# Redesigning a minibinder against an NlpC/P60 domain

Target, an NlpC/P60 domain-containing protein: MVHWSENYIGSPYEMGSADCARLLGKVRKEVFNLPVPEEIEVDRHSSRLKRVGQMADLVAIYGEQTNDPKEGDAVLMICAGRPGHIGVYCEVNNEKCVLHAMENAGMVVLHKIRELDKFFLKVEGYYKWK

Starting minibinder, 64 residues: NSPLSFFVNMEKIIKRLEELEDKMDKVFAKIAKEPSEKLIKEAHKLLDEFVELYLKGRAEKRAQ

Here is the predicted structure of the unmutated complex.
């Protein structure tokens, strides 16, 4: 059985058009038939002060934090040198995973959450969309 | 805690976060050229420090 995430793996990364936030919105719409109320955009021209935690602040507007994520929920991650990083929670072959568009990889990838340390990522939290 | 104290604290945090990013970039470049357990451990140590400080900055911002 083919998991829905396979349709996205390898899709090219493009800042502003195919980045981490836009992947979340795309999956939410295409797989889960959920509304995409507003695009989550990080303002890279804002002051350094405003950019600390900007992604986390934006995702908290549209979601509620959960300790028990379901497929399609947001995975907020800490990635050095980024204003914030977000992916889509998946369960593939009884393994907890995240589907995310990585600038360093140039594409959408699927990672096991228990292996994120190998990619120098830390989960900050999970958010279910309203 | 005053608005001025907030700006001073956040400026210190941001400056240190930028220093950690620069250090991590250098370590990542070395790992890409010739990976080693020592370099990977150093990268993880730097990331742990970054995460701790980033979360502190998040808390300071939310308290404003």
């Amino acid at each position: 059985m083919v998991h829905w995430s396979e349709n996205y793996i390898g899709s090219p990364y493009e800042m502003g058009s195919a980045d981490c936030a836009r992947l979340l919105g795309k999956v939410r719409k295409e797989v889960f038939n959920l509304p995409v109320p507003e695009e989550i955009e990080v303002d890279r021209h804002s002051s350094r002060l405003k950019r600390v935690g900007q992604m986390a602040d934006l995702v908290a507007i549209y979601g509620e934090q959960t300790n028990d994520p379901k497929e399609g929920d947001a995975v907020l991650m800490i990635c050095a040198g980024r204003p914030g990083h977000i992916g889509v929670y998946c369960e593939v072959n009884n393994e907890k995973c995240v589907l995310h568009a990585m600038e360093n990889a140039g594409m959408v990838v699927l990672h096991k959450i228990r292996e994120l340390d190998k990619f120098f990522l830390k989960v900050e939290g999970y958010y279910k969309w309203k | 805690n005053s608005p001025l104290s907030f700006f001073v604290n956040m400026e210190k945090i941001i400056k240190r976060l930028e220093e950690l990013e620069d250090k991590m970039d250098k370590v990542f470049a070395k790992i890409a050229k010739e990976p080693s357990e020592k370099l990977i451990k150093e990268a993880h140590k730097l990331l742990d420090e970054f995460v701790e400080l980033y979360l502190k900055g998040r808390a300071e911002k939310r308290a404003q």

The target site combines helical residues (L49, V52, G53, A56, D117), strand residues (including I78, R82, P83, K122 and E124) and loop residues (including A80, G81 and F120). The binder begins with three helices, the third lying across target G53, I78, F120 and K122.

Every structure and binding verdict here is computed, and none is measured. Each step changes the incumbent, the best binder so far.

## Step 1: L47D + Y54F

Under L47D + Y54F, predicted binding is about the same, and the incumbent stays. In helix 3, D47 keeps leucine's contact with target F120 and forms a salt bridge with target K122, but sits near the like charge of target D117. These effects may cancel. F54 retains the contact with target I78.

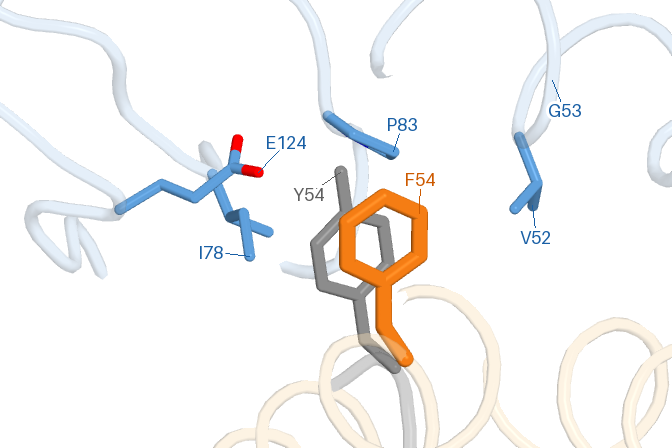
Y54F near target V52, I78 and P83, with the old side chain gray, the new one orange and target residues blue. The close-ups each come from a single predicted structure, whose polar contacts are dashed; some don't hold up in repeat predictions, and the text doesn't count them.

## Step 2: F7Q + E21K

Against the incumbent, F7Q + E21K roughly ties on predicted affinity and is set aside. Position 7, in helix 1, has no lasting target contact before or after. In helix 2, E21 rests against target G81, whereas K21 only grazes target G81 and R82.

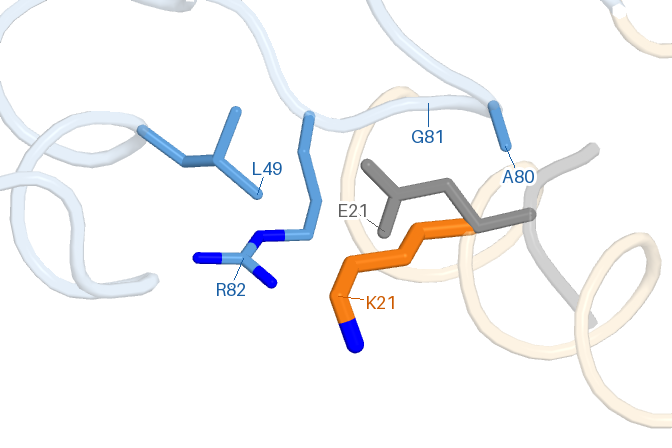
E21K beside target A80, G81 and R82.

## Step 3: E21Q

With E21Q, the binder is predicted to hold the target more tightly, and this variant becomes the incumbent. Q21 hydrogen-bonds to the backbone of target G81 and lies against target R82. Its amide can donate a hydrogen bond, as a charged glutamate cannot, which plausibly explains the gain. Binder Y54 also acquires a hydrogen bond to target E124.

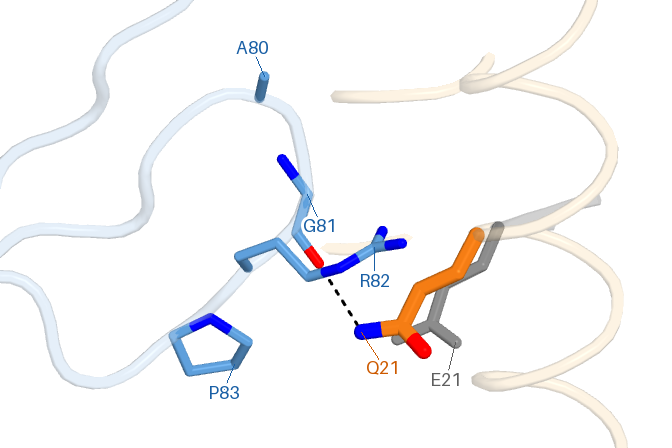
E21Q beside target G81, R82 and P83.

## Step 4: E18D + Y54I

Predicted engagement of the target falls sharply with E18D + Y54I, and the pair is rejected. No reliable bound structure emerges. The changes shorten helix 2's salt-bridge partner for target R48 and remove the ring that touches target G53, I78, P83 and E124. Either could be responsible.

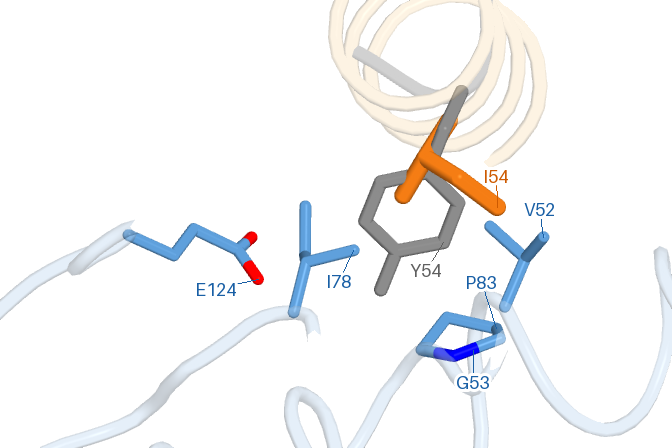
Y54I with target G53, I78, P83 and E124.

## Step 5: E11Q + K61Y

Given E11Q + K61Y, the binder is expected to bind less well, so the incumbent stands. Position 11, in helix 2, only brushes target L49 either way. Late in helix 3, K61 bonds to the backbone of target K50 and V52 and pairs with target D57. Y61 substitutes packing against target L49, V52 and G53, possibly a poor exchange for those polar links.

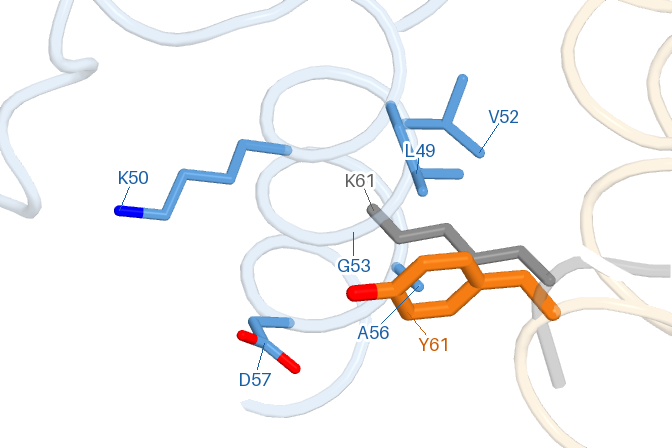
K61Y among target L49, K50, V52, G53 and D57.

## Step 6: Y54G

Under Y54G, predicted binding is far worse, and the change is dropped. The complex can no longer be modelled with confidence. Glycine removes both the ring's packing and its hydrogen bond to target E124, and may also destabilize helix 3. This single change marks Y54 as a likely anchor.

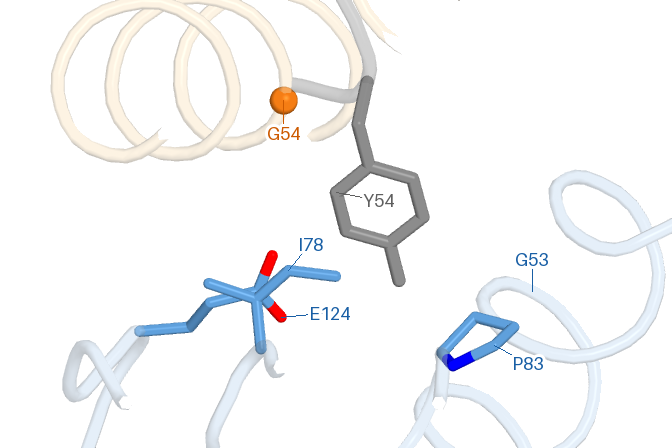
Y54G with target G53, I78, P83 and E124.

## Step 7: A43G

The A43G variant about matches the incumbent in predicted affinity and does not replace it. In helix 3, A43 touches target F120, which glycine scarcely reaches. Binder I31 gains a contact with that ring, perhaps making up for the missing methyl group.

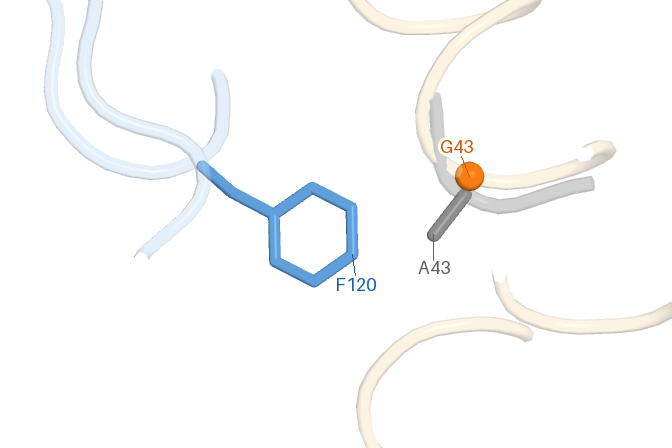
A43G next to target F120.

## Step 8: H44F + L55F

With H44F + L55F, the modelled grip loosens, and neither helix 3 change is kept. F44 retains histidine's contact with target F120 and adds target D117, while F55 meets target E124 as leucine did. Elsewhere, binder V51 leaves target I78 and binder R58 loses its salt bridge to target D57. The extra bulk may disturb the helix's seating.

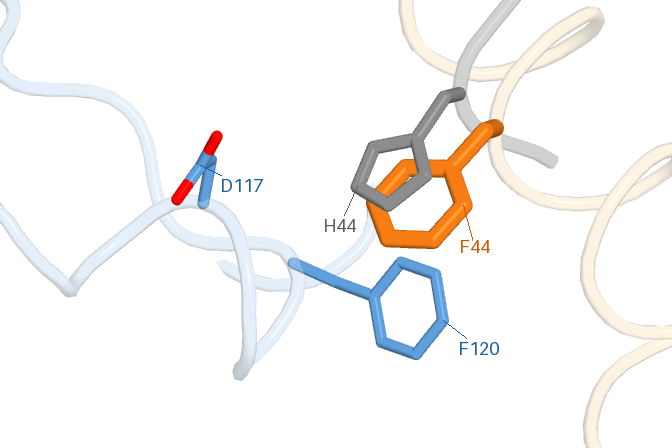
H44F beside target D117 and F120.

## Step 9: F50Y + R58K

Predicted engagement weakens greatly with F50Y + R58K, so the incumbent remains. In helix 3, Y50 preserves contacts with target I78, G81 and P83 and adds a hydrogen bond to the G81 backbone. R58 bridges target D57 and E124, but K58 pairs only with E124, and binder Y54 loses its hydrogen bond. Arginine's broad guanidinium group may suit two acids better, though F50Y could also contribute.

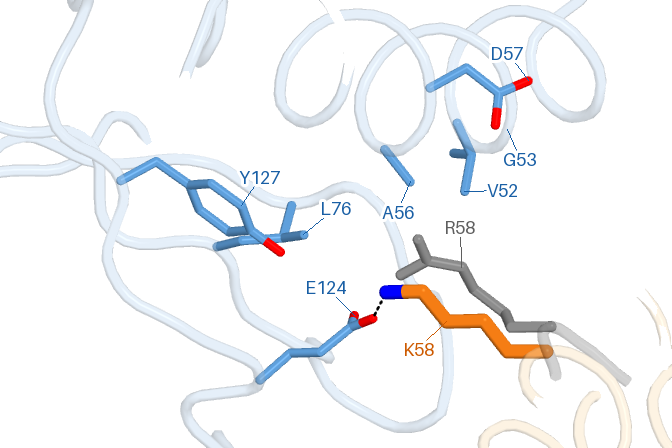
R58K with target G53, D57 and E124.

## Step 10: Y54F

Given Y54F alone, the binder is predicted to bind less well, and the change is rejected. The ring still meets target I78, P83 and E124, but cannot hydrogen-bond to E124. Binder R58 and K61 also lose their salt bridges to target D57. The hydroxyl appears to support this polar network. The tie in step 1 is compatible with that reading, since the starting design lacks the hydrogen bond.

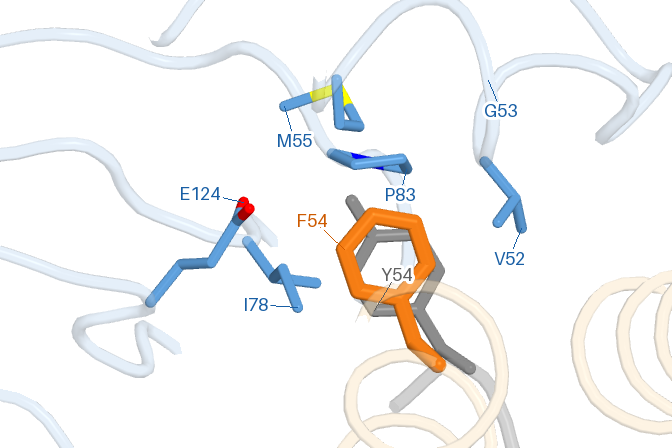
Y54F with target M55, I78, P83 and E124.

## Step 11: D25F + R58A

Under D25F + R58A, computed binding is much worse, and the pair is discarded. In helix 2, F25 gives up aspartate's salt bridge to target R82 and finds no stable replacement. A58 cannot pair with target D57 or E124, and binder Y54 also leaves E124. Binder R62 takes up D57, apparently too little compensation.

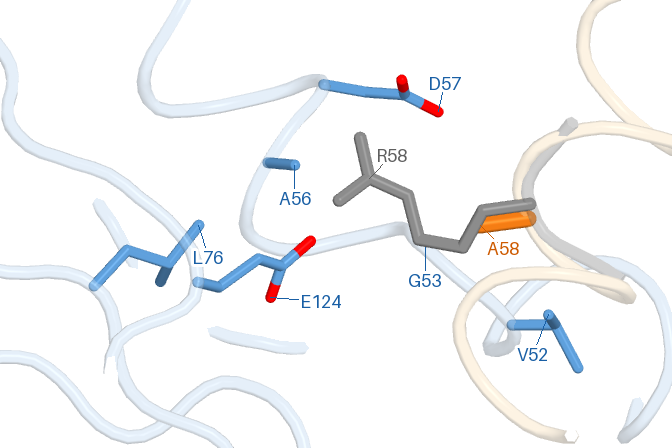
R58A with target V52, G53, D57 and E124.

## Step 12: F7Y + Y54F

Against the incumbent, F7Y + Y54F loses heavily on predicted affinity and is dropped. F7 touches target L49 in the incumbent, but Y7 has no consistent partner. F54 again lacks the hydrogen bond to target E124, and the bridges to target D57 again disappear. The loss exceeds that of Y54F alone, suggesting that a hydroxyl at position 7 adds a cost.

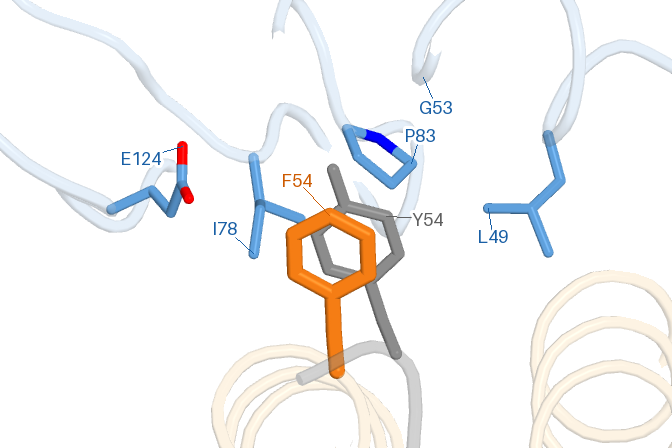
Y54F with target L49, I78, P83 and E124.

## Step 13: P3A + M24L

With P3A + M24L, predicted binding tightens, and both changes enter the incumbent. Position 3, in helix 1, has no persistent target contact as either residue. In helix 2, M24 rests on target G81, while L24 only skims target A80 and G81. These contacts do not explain the gain.

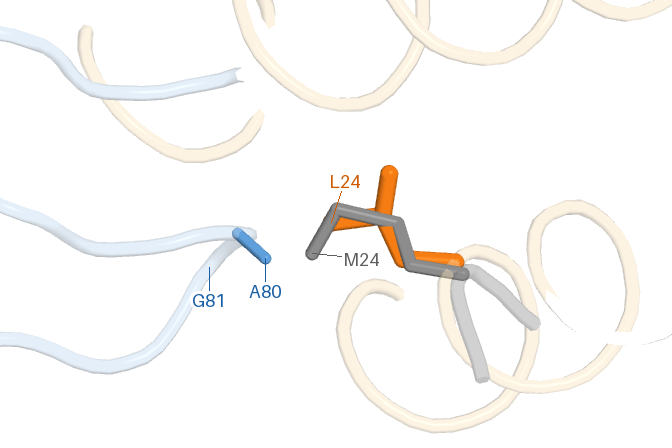
M24L beside target A80 and G81.

## Step 14: Q21K + D25N

Modelled engagement drops steeply with Q21K + D25N, and the incumbent is retained. K21 loses the hydrogen bond to the backbone of target G81, and neutral N25 loses the salt bridge to target R82. Lysine was tolerated in step 2, but there it replaced a glutamate lacking that hydrogen bond, and D25 was intact.

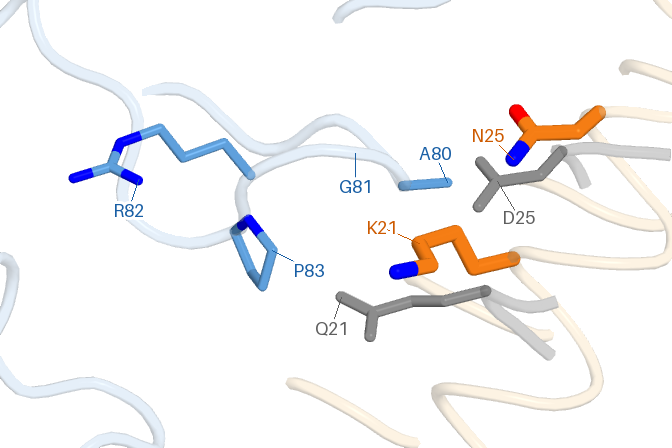
Q21K + D25N near target G81 and R82.

## Step 15: E11P

Given E11P, the binder is expected to bind about as well as before, so nothing is carried forward. E11 only grazes target R48, and proline has no regular contact. The binder shifts, and its M10, I14 and K61 lose contacts with target L49 or V52, which suggests that these particular contacts are dispensable.

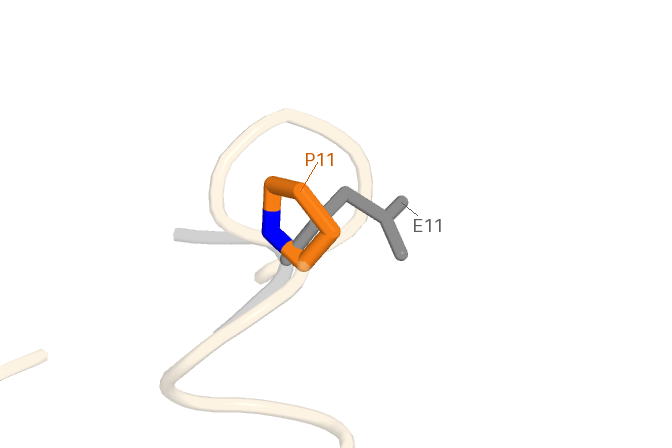
E11P, with the old binder overlaid on the new pose and no target residue near enough to draw.

## Step 16: L47Y

Under L47Y, predicted binding is far weaker, and leucine stays. L47 fits against target F120 and K122. Tyrosine reaches target A80, F120 and L121 and hydrogen-bonds to the backbone of L121 and K122, but binder D48 loses its salt bridge to K122. Since the smaller aspartate was tolerated in step 1, bulk is a plausible cause.

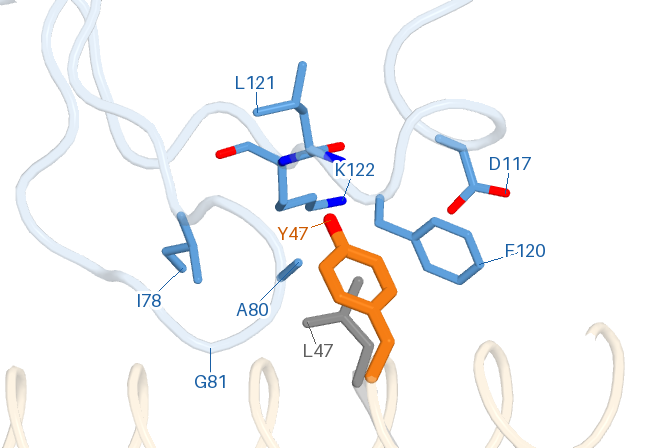
L47Y among target A80, F120, L121 and K122.

## Step 17: F28W + H44E

The F28W + H44E variant falls far behind the incumbent in predicted affinity and is rejected. No trustworthy pose is found. F28, in helix 2, had touched target A80 and F120, and H44 had touched target D117 and F120. Tryptophan may crowd this spot, or glutamate may be repelled by D117.

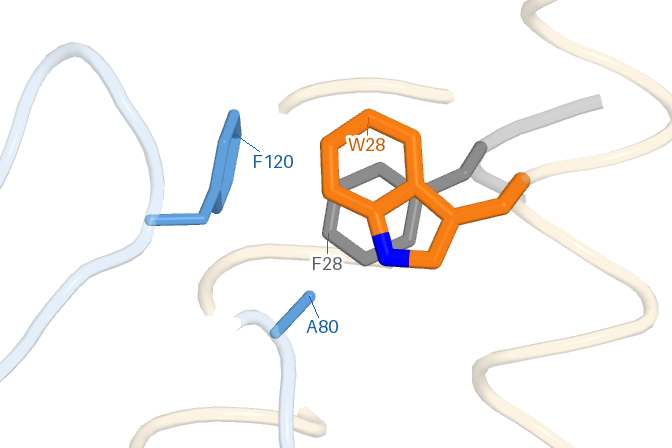
F28W with target A80 and F120.

## Step 18: F28N + Y54I

With F28N + Y54I, predicted binding is much looser, and the incumbent holds. The placement of the binder is again uncertain. Two aromatic contacts are removed together, one against target A80 and F120, the other against target I78, P83 and their neighbors. The result echoes step 4, but isolates neither change.

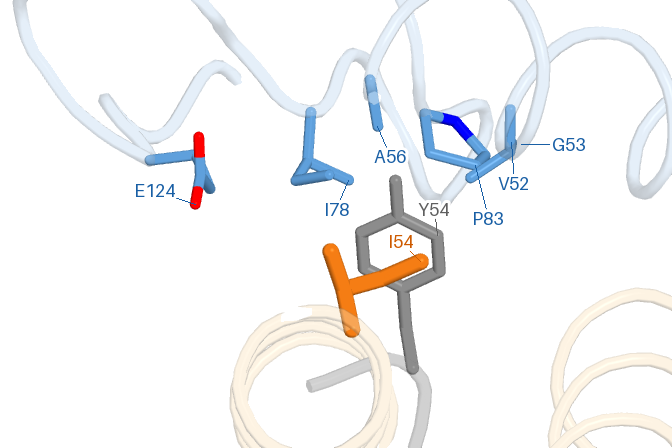
Y54I with target V52, I78, P83 and E124.

## Step 19: M10N + L55F

Predicted engagement strengthens with M10N + L55F, and this variant becomes the incumbent. In the loop after helix 1, N10 gives up methionine's contacts with target L49 and V52. F55 rests against target E124, which L55 hardly reaches in the previous incumbent. The pose shifts, bringing binder L4, F6 and F7 onto target P83, G53 and V52, respectively. This new seating of helix 1 may explain the gain. L55F also appeared in the losing pair of step 8, so it cannot be credited alone.

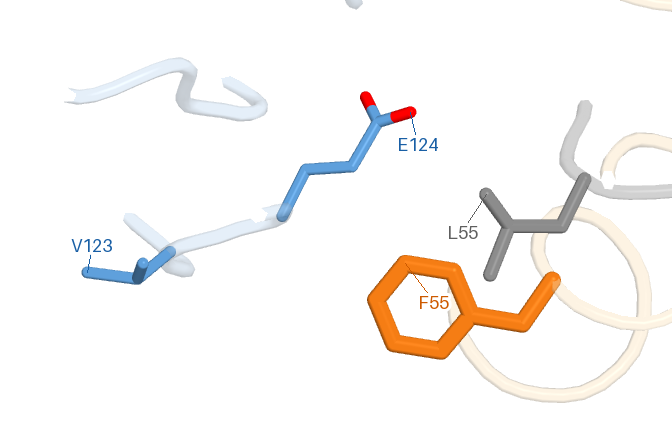
L55F beside target V123 and E124.

## What the target wants from a binder

The best design overall is: NSALSFFVNNEKIIKRLEELQDKLDKVFAKIAKEPSEKLIKEAHKLLDEFVELYFKGRAEKRAQ

It carries P3A, M10N, E21Q, M24L and L55F. Its modelled interface is confident, and its predicted binding is far better than that of the start.

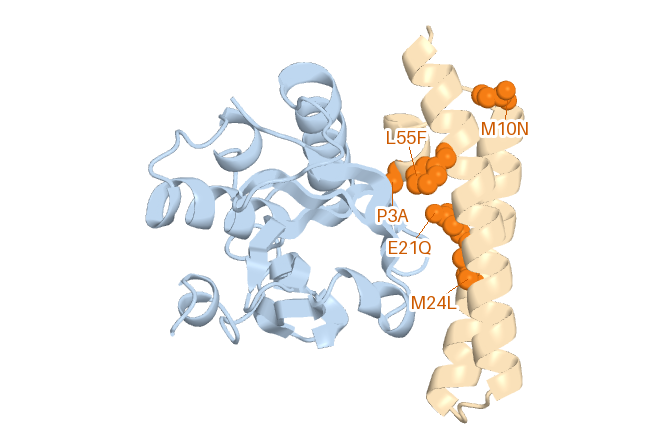
The final complex, with the target pale blue, the binder pale orange and side chains that differ from the start as orange spheres.

The predictions favor tyrosine at binder position 54, with its ring against target I78 and P83 and its hydroxyl at target E124. They also favor glutamine at 21 for the backbone of target G81, and a moderately sized residue such as leucine at 47, against target F120 and K122. Single changes support all three preferences.

Paired changes and the final structure suggest keeping binder R58, D25 and D48 opposite target E124, R82 and K122, respectively. Binder F28 covers target A80 and F120, F50 meets target I78 and G81, and the nonpolar face of helix 1, including F6 and F7, lies along the patch around target V52. Binder positions 11 and 43 appear more forgiving.

The predictions disfavor removing the ring or hydroxyl of Y54, placing tyrosine at 47 and, less certainly, giving up the charged partners of the target's side chains. Extra hydrogen bonds alone are no guide, since the variants carrying Y47 and Y50 each add some and are still predicted to bind far worse.